Interviewer: The target is a MAPEG family protein from leotiomyceta: MSTLLVNKPLLGPLVGLNAWTFAMEALLYIRRTPALSKYGVTFDPNTVKQQKAEKLPPFVQWPADNFNNLMEQPTQFYAVLLGLSLLDVKDKTTVRLAWGYVGLRVLHSLIHVTTNNVLLRFPVFATSSVVLLGMTAKAAWELFF

The starting minibinder is: LSPAEERIADIVVKAFADDDDKGYVRGLAYLMLSILRATKEAVDNAGDEELEEIYELLDDPSN

A model of the two together, with the target as the first chain:
């Protein structure tokens, strides 16, 4: 185990979620690129967005929705992780919460790209938001108290 | 909280919290459970029109 990982353990979850995000970008292309050909979506910048909406089955678009979701709230996660690491936060509770966030985001992605069951996806998202709030509260505490 | 919700909070605290962080992690668990309970109650108590509106709010791609 590298000296940085022992001393800056929050960098592990940072890299982990970023690697997952690249994997989900790959899934987007793997699922949608053949479907564009199969359902006859043609390139015309004036109509391609409408063609995708009209011609593609919804499950083909779920990996794109998932990738866009990963580019939204996790920006806060990356920022607060770096902030916590700069504050030399390395307690086991915070590290477990950070890995917990990554795990929740992996689960969220898997629900999003397979069934997109909103009654399963939203609770996982809400839980991840609470974890991120906790990490943010930890950062605020270290800054001000 | 129900007895089942208290058991879930106990599991979360045991899994995530060190000794000095038990209150903090329990607070996060309670917040999570409160949000989930409120969502479930809204779905359970909704009429057909309200249920469609709730599903649209929950099915936001940003969630």
């Amino acid at each position: 185990m590298s000296t940085l990982l022992v001393n800056k353990p929050l960098l592990g979850p940072l890299v982990g979620l970023n690697a997952w995000t690249f994997a989900m970008e790959a899934l987007l292309y793997i699922r949608r690129t053949p479907a564009l050909s199969k359902y006859g979506v043609t390139f015309d910048p004036n109509t391609v967005k409408q063609q995708k909406a009209e011609k593609l089955p919804p499950f083909v678009q779920w990996p794109a929705d998932n990738f866009n979701n990963l580019m939204e709230q996790p920006t806060q996660f990356y920022a607060v992780l770096l902030g916590l690491s700069l504050l030399d936060v390395k307690d086991k509770t915070t590290v477990r919460l950070a890995w917990g966030y990554v795990g929740l985001r992996v689960l969220h992605s898997l629900i999003h790209v397979t069934t997109n069951n909103v009654l399963l996806r939203f609770p996982v998202f809400a839980t991840s938001s609470v974890v991120l709030l906790g990490m943010t509260a930890k950062a605020a505490w270290e800054l001000f108290f | 909280l129900s007895p089942a919700e208290e058991r879930i909070a106990d599991i979360v605290v045991k899994a995530f919290a060190d000794d000095d962080d038990k209150g903090y992690v329990r607070g996060l668990a309670y917040l999570m459970l409160s949000i989930l309970r409120a969502t479930k109650e809204a779905v359970d108590n909704a009429g057909d029109e309200e249920l469609e509106e709730i599903y649209e709010l929950l099915d936001d791609p940003s969630n």

Designer: All structures and binding effects here are predicted rather than measured, and could be wrong.

Interviewer: How does the binder mutation L36F affect binding?

Designer: Favourably: predicted binding improves, and this becomes the working design. Both side chains, in helix 2, rest against target P123. An aromatic face may suit the proline ring better, though neighbouring contacts also change.

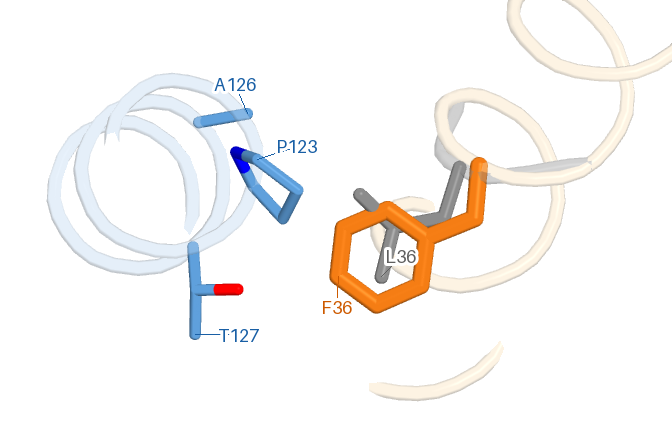
L36F near target P123, A126 and T127, with the old side chain gray, the new one orange and target residues blue. Here and below, any dashes link polar atoms that lie close in one sampled model; only those that persist from model to model count as bonds in the text.

Interviewer: Will Y24F let the binder engage the target more strongly?

Designer: No, far less strongly in the prediction, so Y24 stays. This helix 2 tyrosine touches target T93, L97 and G134 and hydrogen-bonds to the G134 backbone. Phenylalanine, lacking the hydroxyl, keeps only the packing against G134. Binder F16 and D18 also lose polar links to target R96, so the cost may extend beyond one bond.

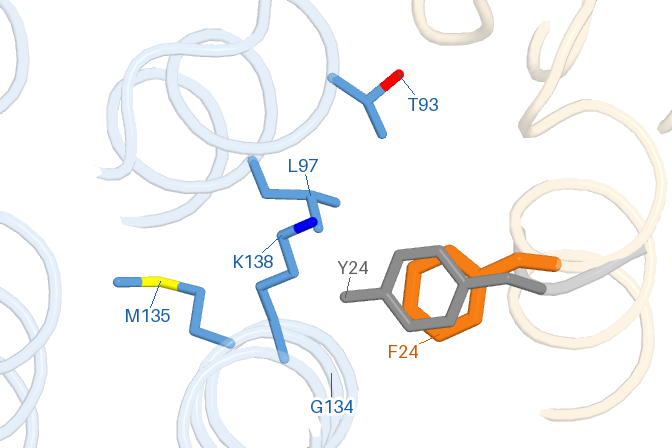
Y24F with target T93, L97 and G134.

Interviewer: Do A4Y, Y24F and F36N give the target a stronger partner than the working design?

Designer: No, a far weaker one is predicted, and they are dropped. Position 4, in helix 1, makes no lasting contact either way, and N36 still meets target P123. The binder shifts, with F24 leaving target G134 to lie against R96 and L97. This step cannot apportion the blame.

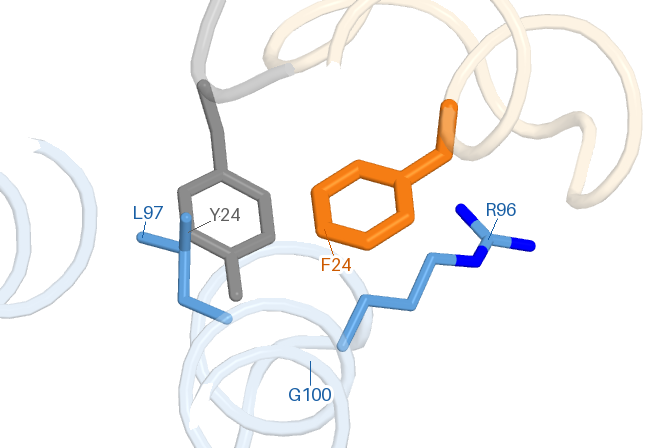
Y24F with target R96, L97 and G100, the old binder overlaid on the new pose.

Interviewer: Characterise the effect of D18G, F36Y and D60G.

Designer: Unfavourable: modelled binding suffers, so none is kept. Glycine at loop position 18 retains the backbone hydrogen bond to target T93 but cannot form the salt bridge to R96. In helix 3, position 60 loses its backbone bond to target R121, while Y36 stays on target P123. Lost polar contacts and added flexibility could both contribute.

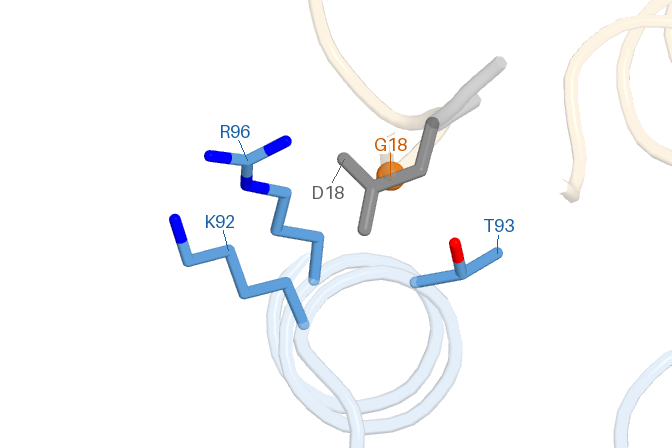
D18G with target K92, T93 and R96.

Interviewer: Will N63R make the binder hold on more strongly?

Designer: No, less strongly by prediction, so N63 remains. This last binder residue still lies against target F122 and F125, but of its backbone hydrogen bonds to N69, H108 and R121, only the one to H108 survives. Binder S62 also loses its bond to target E72. The longer side chain may unseat the tail.

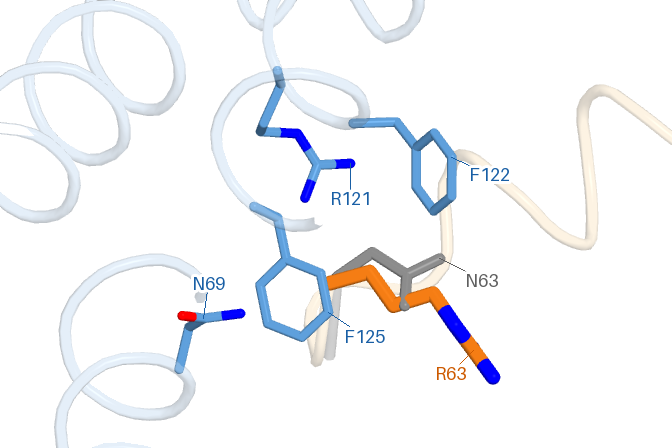
N63R with target N69, R121, F122 and F125.

Interviewer: Do A15L, L31E and F36M make a stronger partner?

Designer: No, the computed partner is much weaker and is set aside. The binder sits differently, with M36 against target P123, V124 and T127. Position 15 loses its faint touch on target R96, and position 31, in helix 2, leaves target V130. A charge facing valine is a plausible problem, but its effect is not isolated.

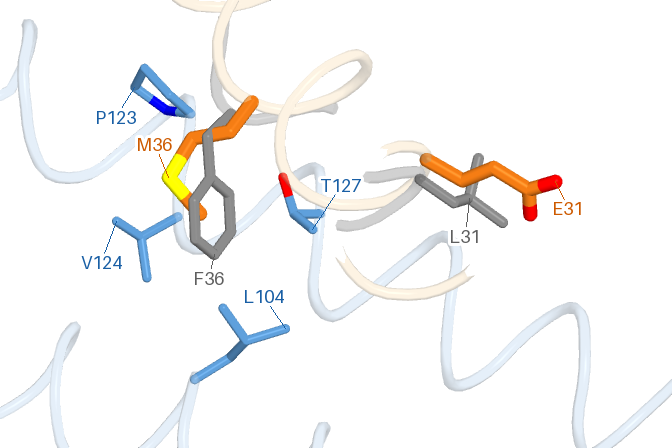
F36M and L31E with target L104, P123, V124 and T127, the old binder overlaid on the new pose.

Interviewer: What is the effect of Y24I, L31M and M32T?

Designer: Very unfavourable: predicted binding falls sharply, and the working design stands. All three lie in helix 2. I24 touches target T93 and R96 but no longer G134, M31 adds target T127, and T32 leaves target V130 while hydrogen-bonding to T127. The binder slides and its F16 loses target R96 and L97, which the new contacts apparently cannot offset.

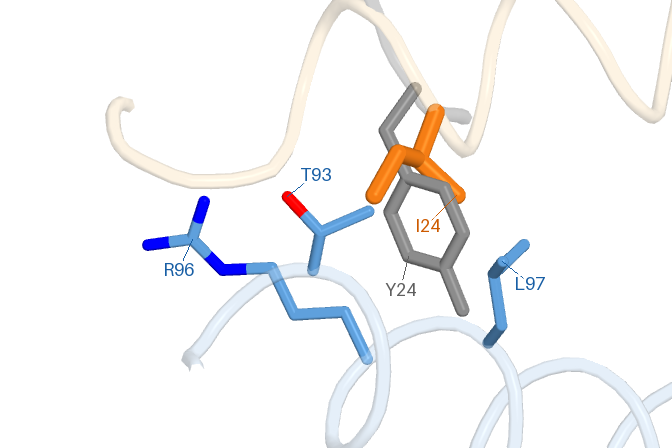
Y24I with target T93, R96 and L97, the old binder overlaid on the new pose.

Interviewer: Will D18E strengthen the engagement?

Designer: No, it is expected to be about as strong, and D18 stays. Glutamate preserves the backbone bond to target T93 and the salt bridge to R96, and also reaches K92, while binder F16 loses its backbone bond to R96. Either acid seems to serve.

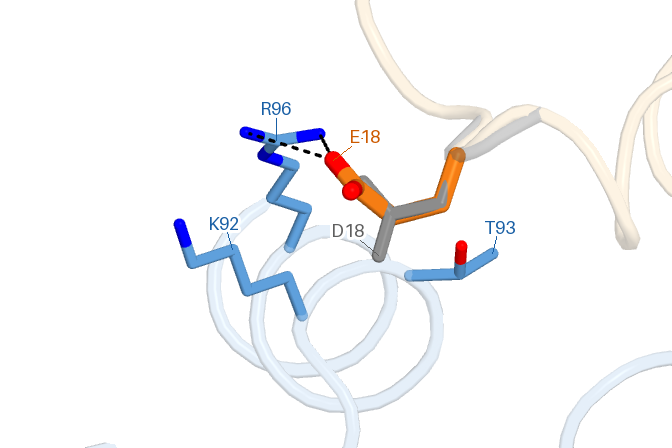
D18E with target K92, T93 and R96.

Interviewer: Does P61I give the target a stronger partner?

Designer: Yes, a stronger one is predicted, and it becomes the working design. The helix 3 proline touches target D65 and bonds through its backbone to N69. Isoleucine instead lies against target F122 and F125, and binder I35 and T39 also gain contact with F122. Covering those rings with a hydrophobic side chain probably helps, although some backbone bonds are lost.

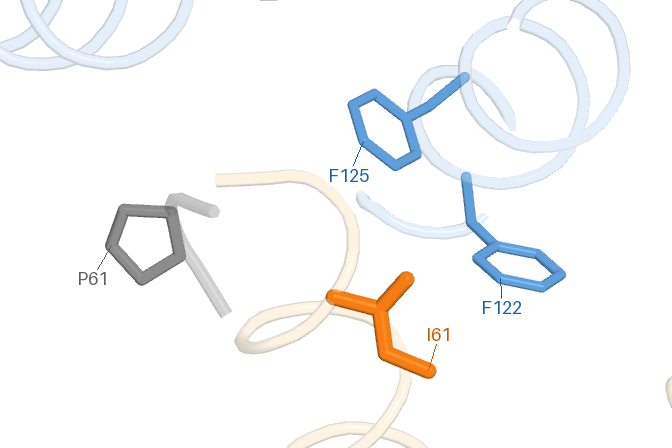
P61I with target F122 and F125, the old binder overlaid on the new pose.

Interviewer: Characterise Y24F on this working design.

Designer: Neutral: computed binding is essentially unaltered, and Y24 is retained. Phenylalanine again loses the hydrogen bond to target G134, but now packs against A137 and K138 as well as G134, and binder D21 gains a salt bridge to K138. These contacts may compensate. The same mutation is very costly on the earlier design, so the hydroxyl's value seems to depend on context.

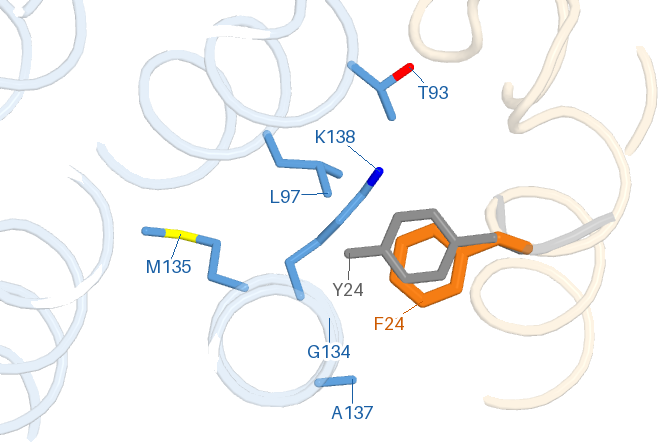
Y24F with target G134, A137 and K138.

Interviewer: Will A15I, Y24F and F36L let it engage more strongly?

Designer: No, about as strongly in the model, so none carries forward. I15, in helix 1, only grazes target R96, as alanine does. F24 again meets target G134, A137 and K138, and L36 keeps target P123. Phenylalanine's earlier advantage at 36 may be smaller here, or masked by the other mutations.

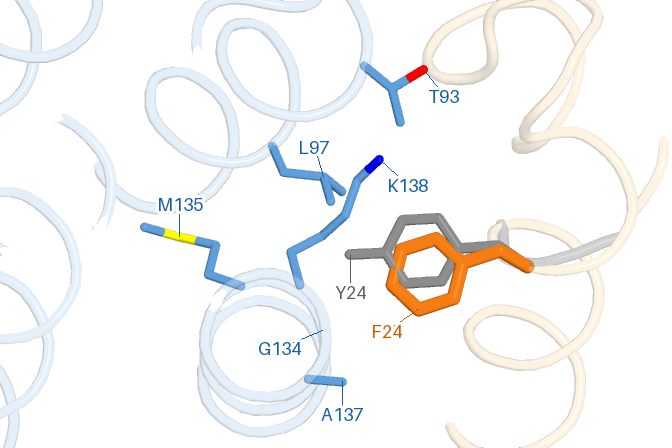
Y24F with target T93, L97, G134, A137 and K138.

Interviewer: Do M32N, S62Q and N63K yield a stronger partner?

Designer: No, a far weaker one by prediction, and they are discarded. N32 adds a hydrogen bond to target T127, and Q62 still bonds to target H108 and R121. But K63 gives up asparagine's bonds to target N69 and H112, and binder I61 comes off target F122 and F125. A disturbed tail is a likely cause, though no single mutation can be blamed.

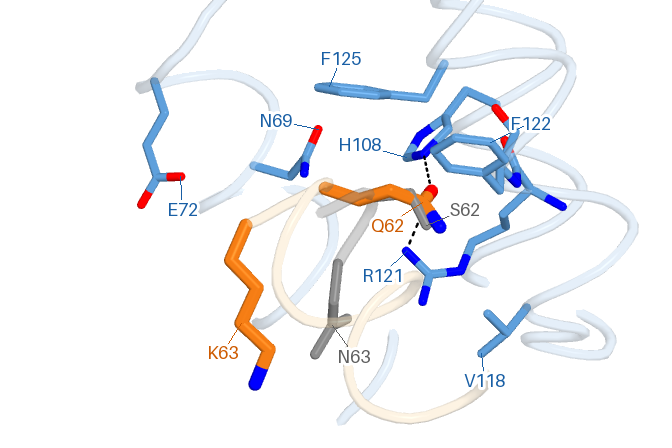
S62Q and N63K with target N69, H108, R121, F122 and F125.

Interviewer: How does L58R affect binding?

Designer: Very unfavourably: modelled binding suffers greatly, so L58 stays. This helix 3 leucine rests on target F122, whereas arginine finds no stable contact. Binder I35 and I61 lose F122 too, suggesting that the charge breaks up a shared hydrophobic cluster.

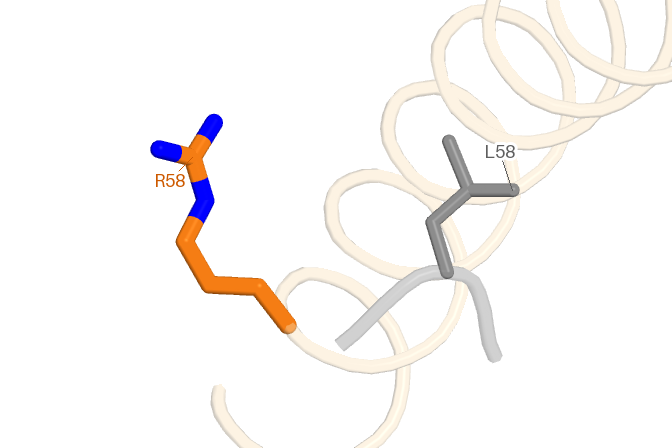
L58R, the old binder overlaid on the new pose, with no target residue near enough to draw.

Interviewer: Will D21G let the binder engage more strongly?

Designer: No, far less strongly as computed, and it is dropped. This loop aspartate packs against and hydrogen-bonds to target T93, despite the like charge of target D91 nearby. Glycine merely brushes target R96, the binder shifts, and its F16 and D18 lose backbone bonds to the target. D21 probably helps hold the loop in place.

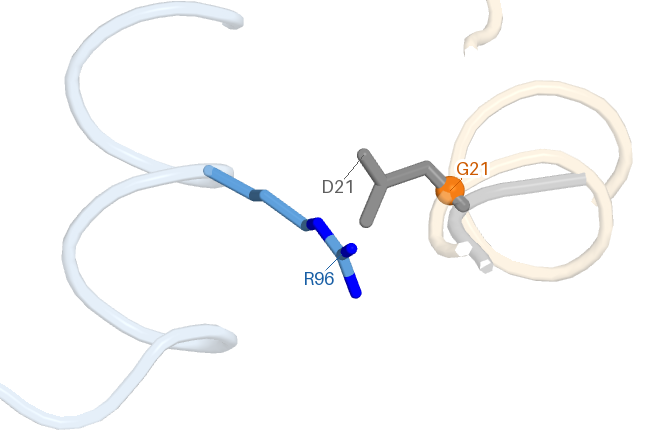
D21G with target R96, the old binder overlaid on the new pose.

Interviewer: Do L1P, T39Q and D48P give the target a stronger partner?

Designer: Yes, a stronger one in the prediction, and all three join the working design. In helix 2, threonine touches target F122; the longer glutamine keeps that, adds P123 and hydrogen-bonds to the L119 backbone. That is the visible gain, but the prolines, at the first position and in helix 3, could contribute without steady target contact.

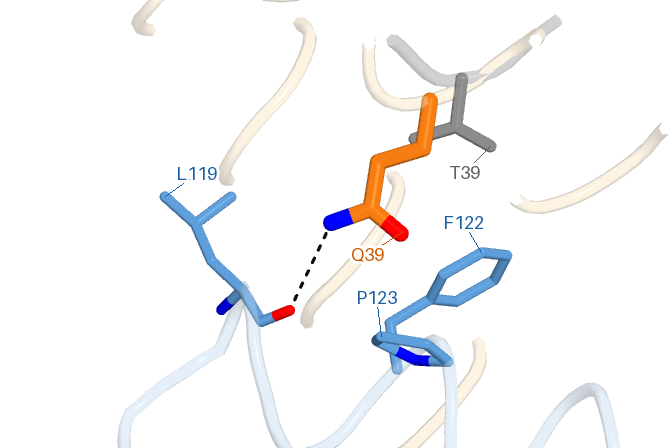
T39Q with target L119, F122 and P123.

Interviewer: Characterise the effect of F16Q.

Designer: Strongly unfavourable: predicted binding drops steeply, so F16 remains. From helix 1, it lies against target R96 and L97, with a backbone hydrogen bond to R96. Glutamine holds neither, the binder moves, and its D18 loses target T93 and R96. The large nonpolar ring appears to anchor this end.

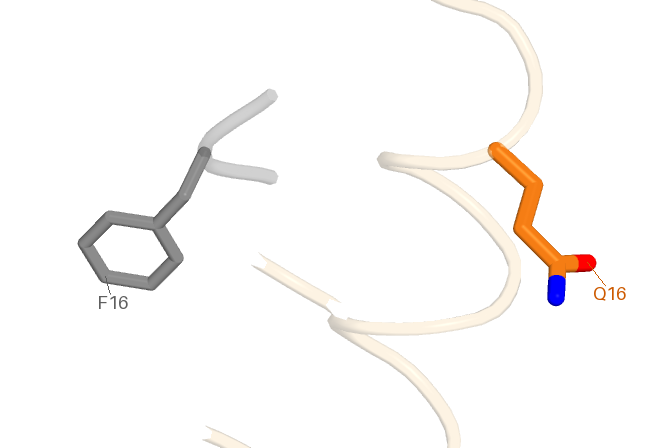
F16Q, the old binder overlaid on the new pose, with no target residue near enough to draw.

Interviewer: Will Y55I tighten the engagement?

Designer: No, expected binding is about the same, and Y55 stays. This helix 3 position trades target L119 for V118, apparently an even exchange of hydrophobic contacts.

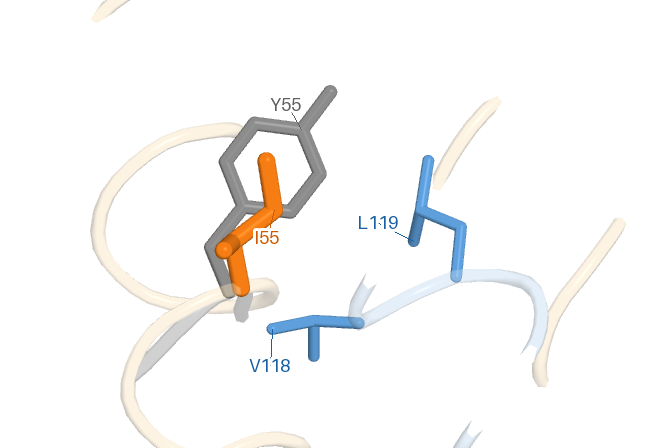
Y55I with target V118 and L119.

Interviewer: Do A15D, L31I and D59M make a stronger partner?

Designer: No, a weaker one is predicted, so they are left out. D15 still only skims target R96, and I31 keeps target V130. In helix 3, M59 retains target V118 but loses aspartate's salt bridge and backbone bond to R121. That loss is the likeliest cause, though it is not tested alone.

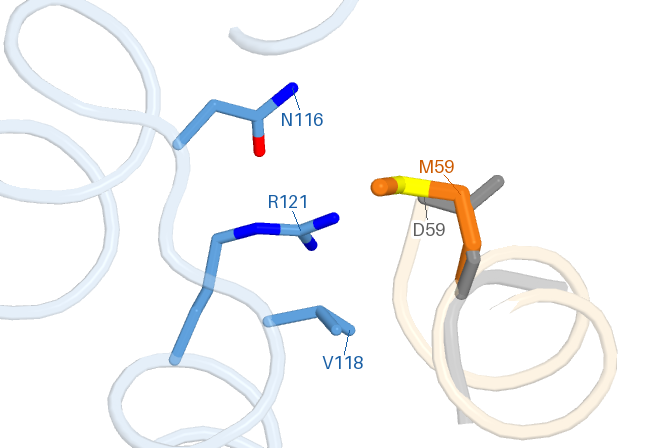
D59M with target N116, V118 and R121.

Interviewer: Which design comes out best overall?

Designer: The one carrying L1P, L36F, T39Q, D48P and P61I. It is predicted to bind far better than the start, with a confidently modelled interface: PSPAEERIADIVVKAFADDDDKGYVRGLAYLMLSIFRAQKEAVDNAGPEELEEIYELLDDISN

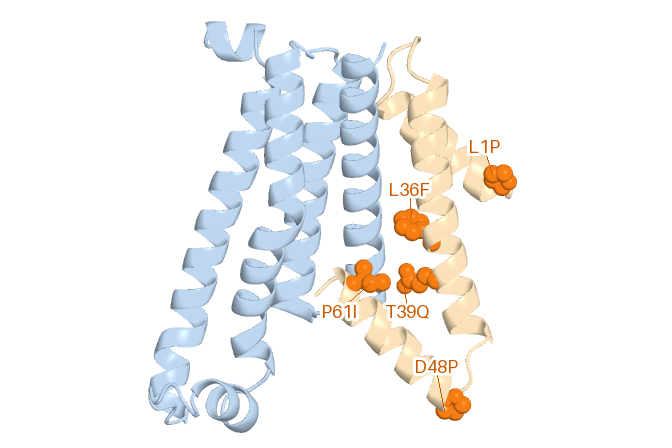
The final complex, with the target pale blue, the binder pale orange and side chains that differ from the start as orange spheres.

Interviewer: What does this target want from a binder?

Designer: The predictions favour hydrophobic cover for target F122 and F125, supplied by binder I35, L58 and I61. Beside them, they favour F36 on target P123 and probably Q39 reaching the target's L119 backbone. Nonpolar binder L28, L31 and M32 continue that surface along target T127, V130 and G134.

At one end, they favour the ring of binder F16 against target R96 and L97, an acid at 18 for R96, and D21 for target T93. Tyrosine is the safer choice at 24, with phenylalanine tolerated only in some contexts. At the other end, they favour binder D59 paired with target R121, and small hydrogen-bonding residues at 62 and 63. Position 55 accepts tyrosine or isoleucine.

They disfavour arginine at 58, glutamine at 16, glycine at 21 and long basic side chains at 63. Less certainly, since these come with other mutations, they also disfavour a charge at 31 and removing the acids at 18 or 59.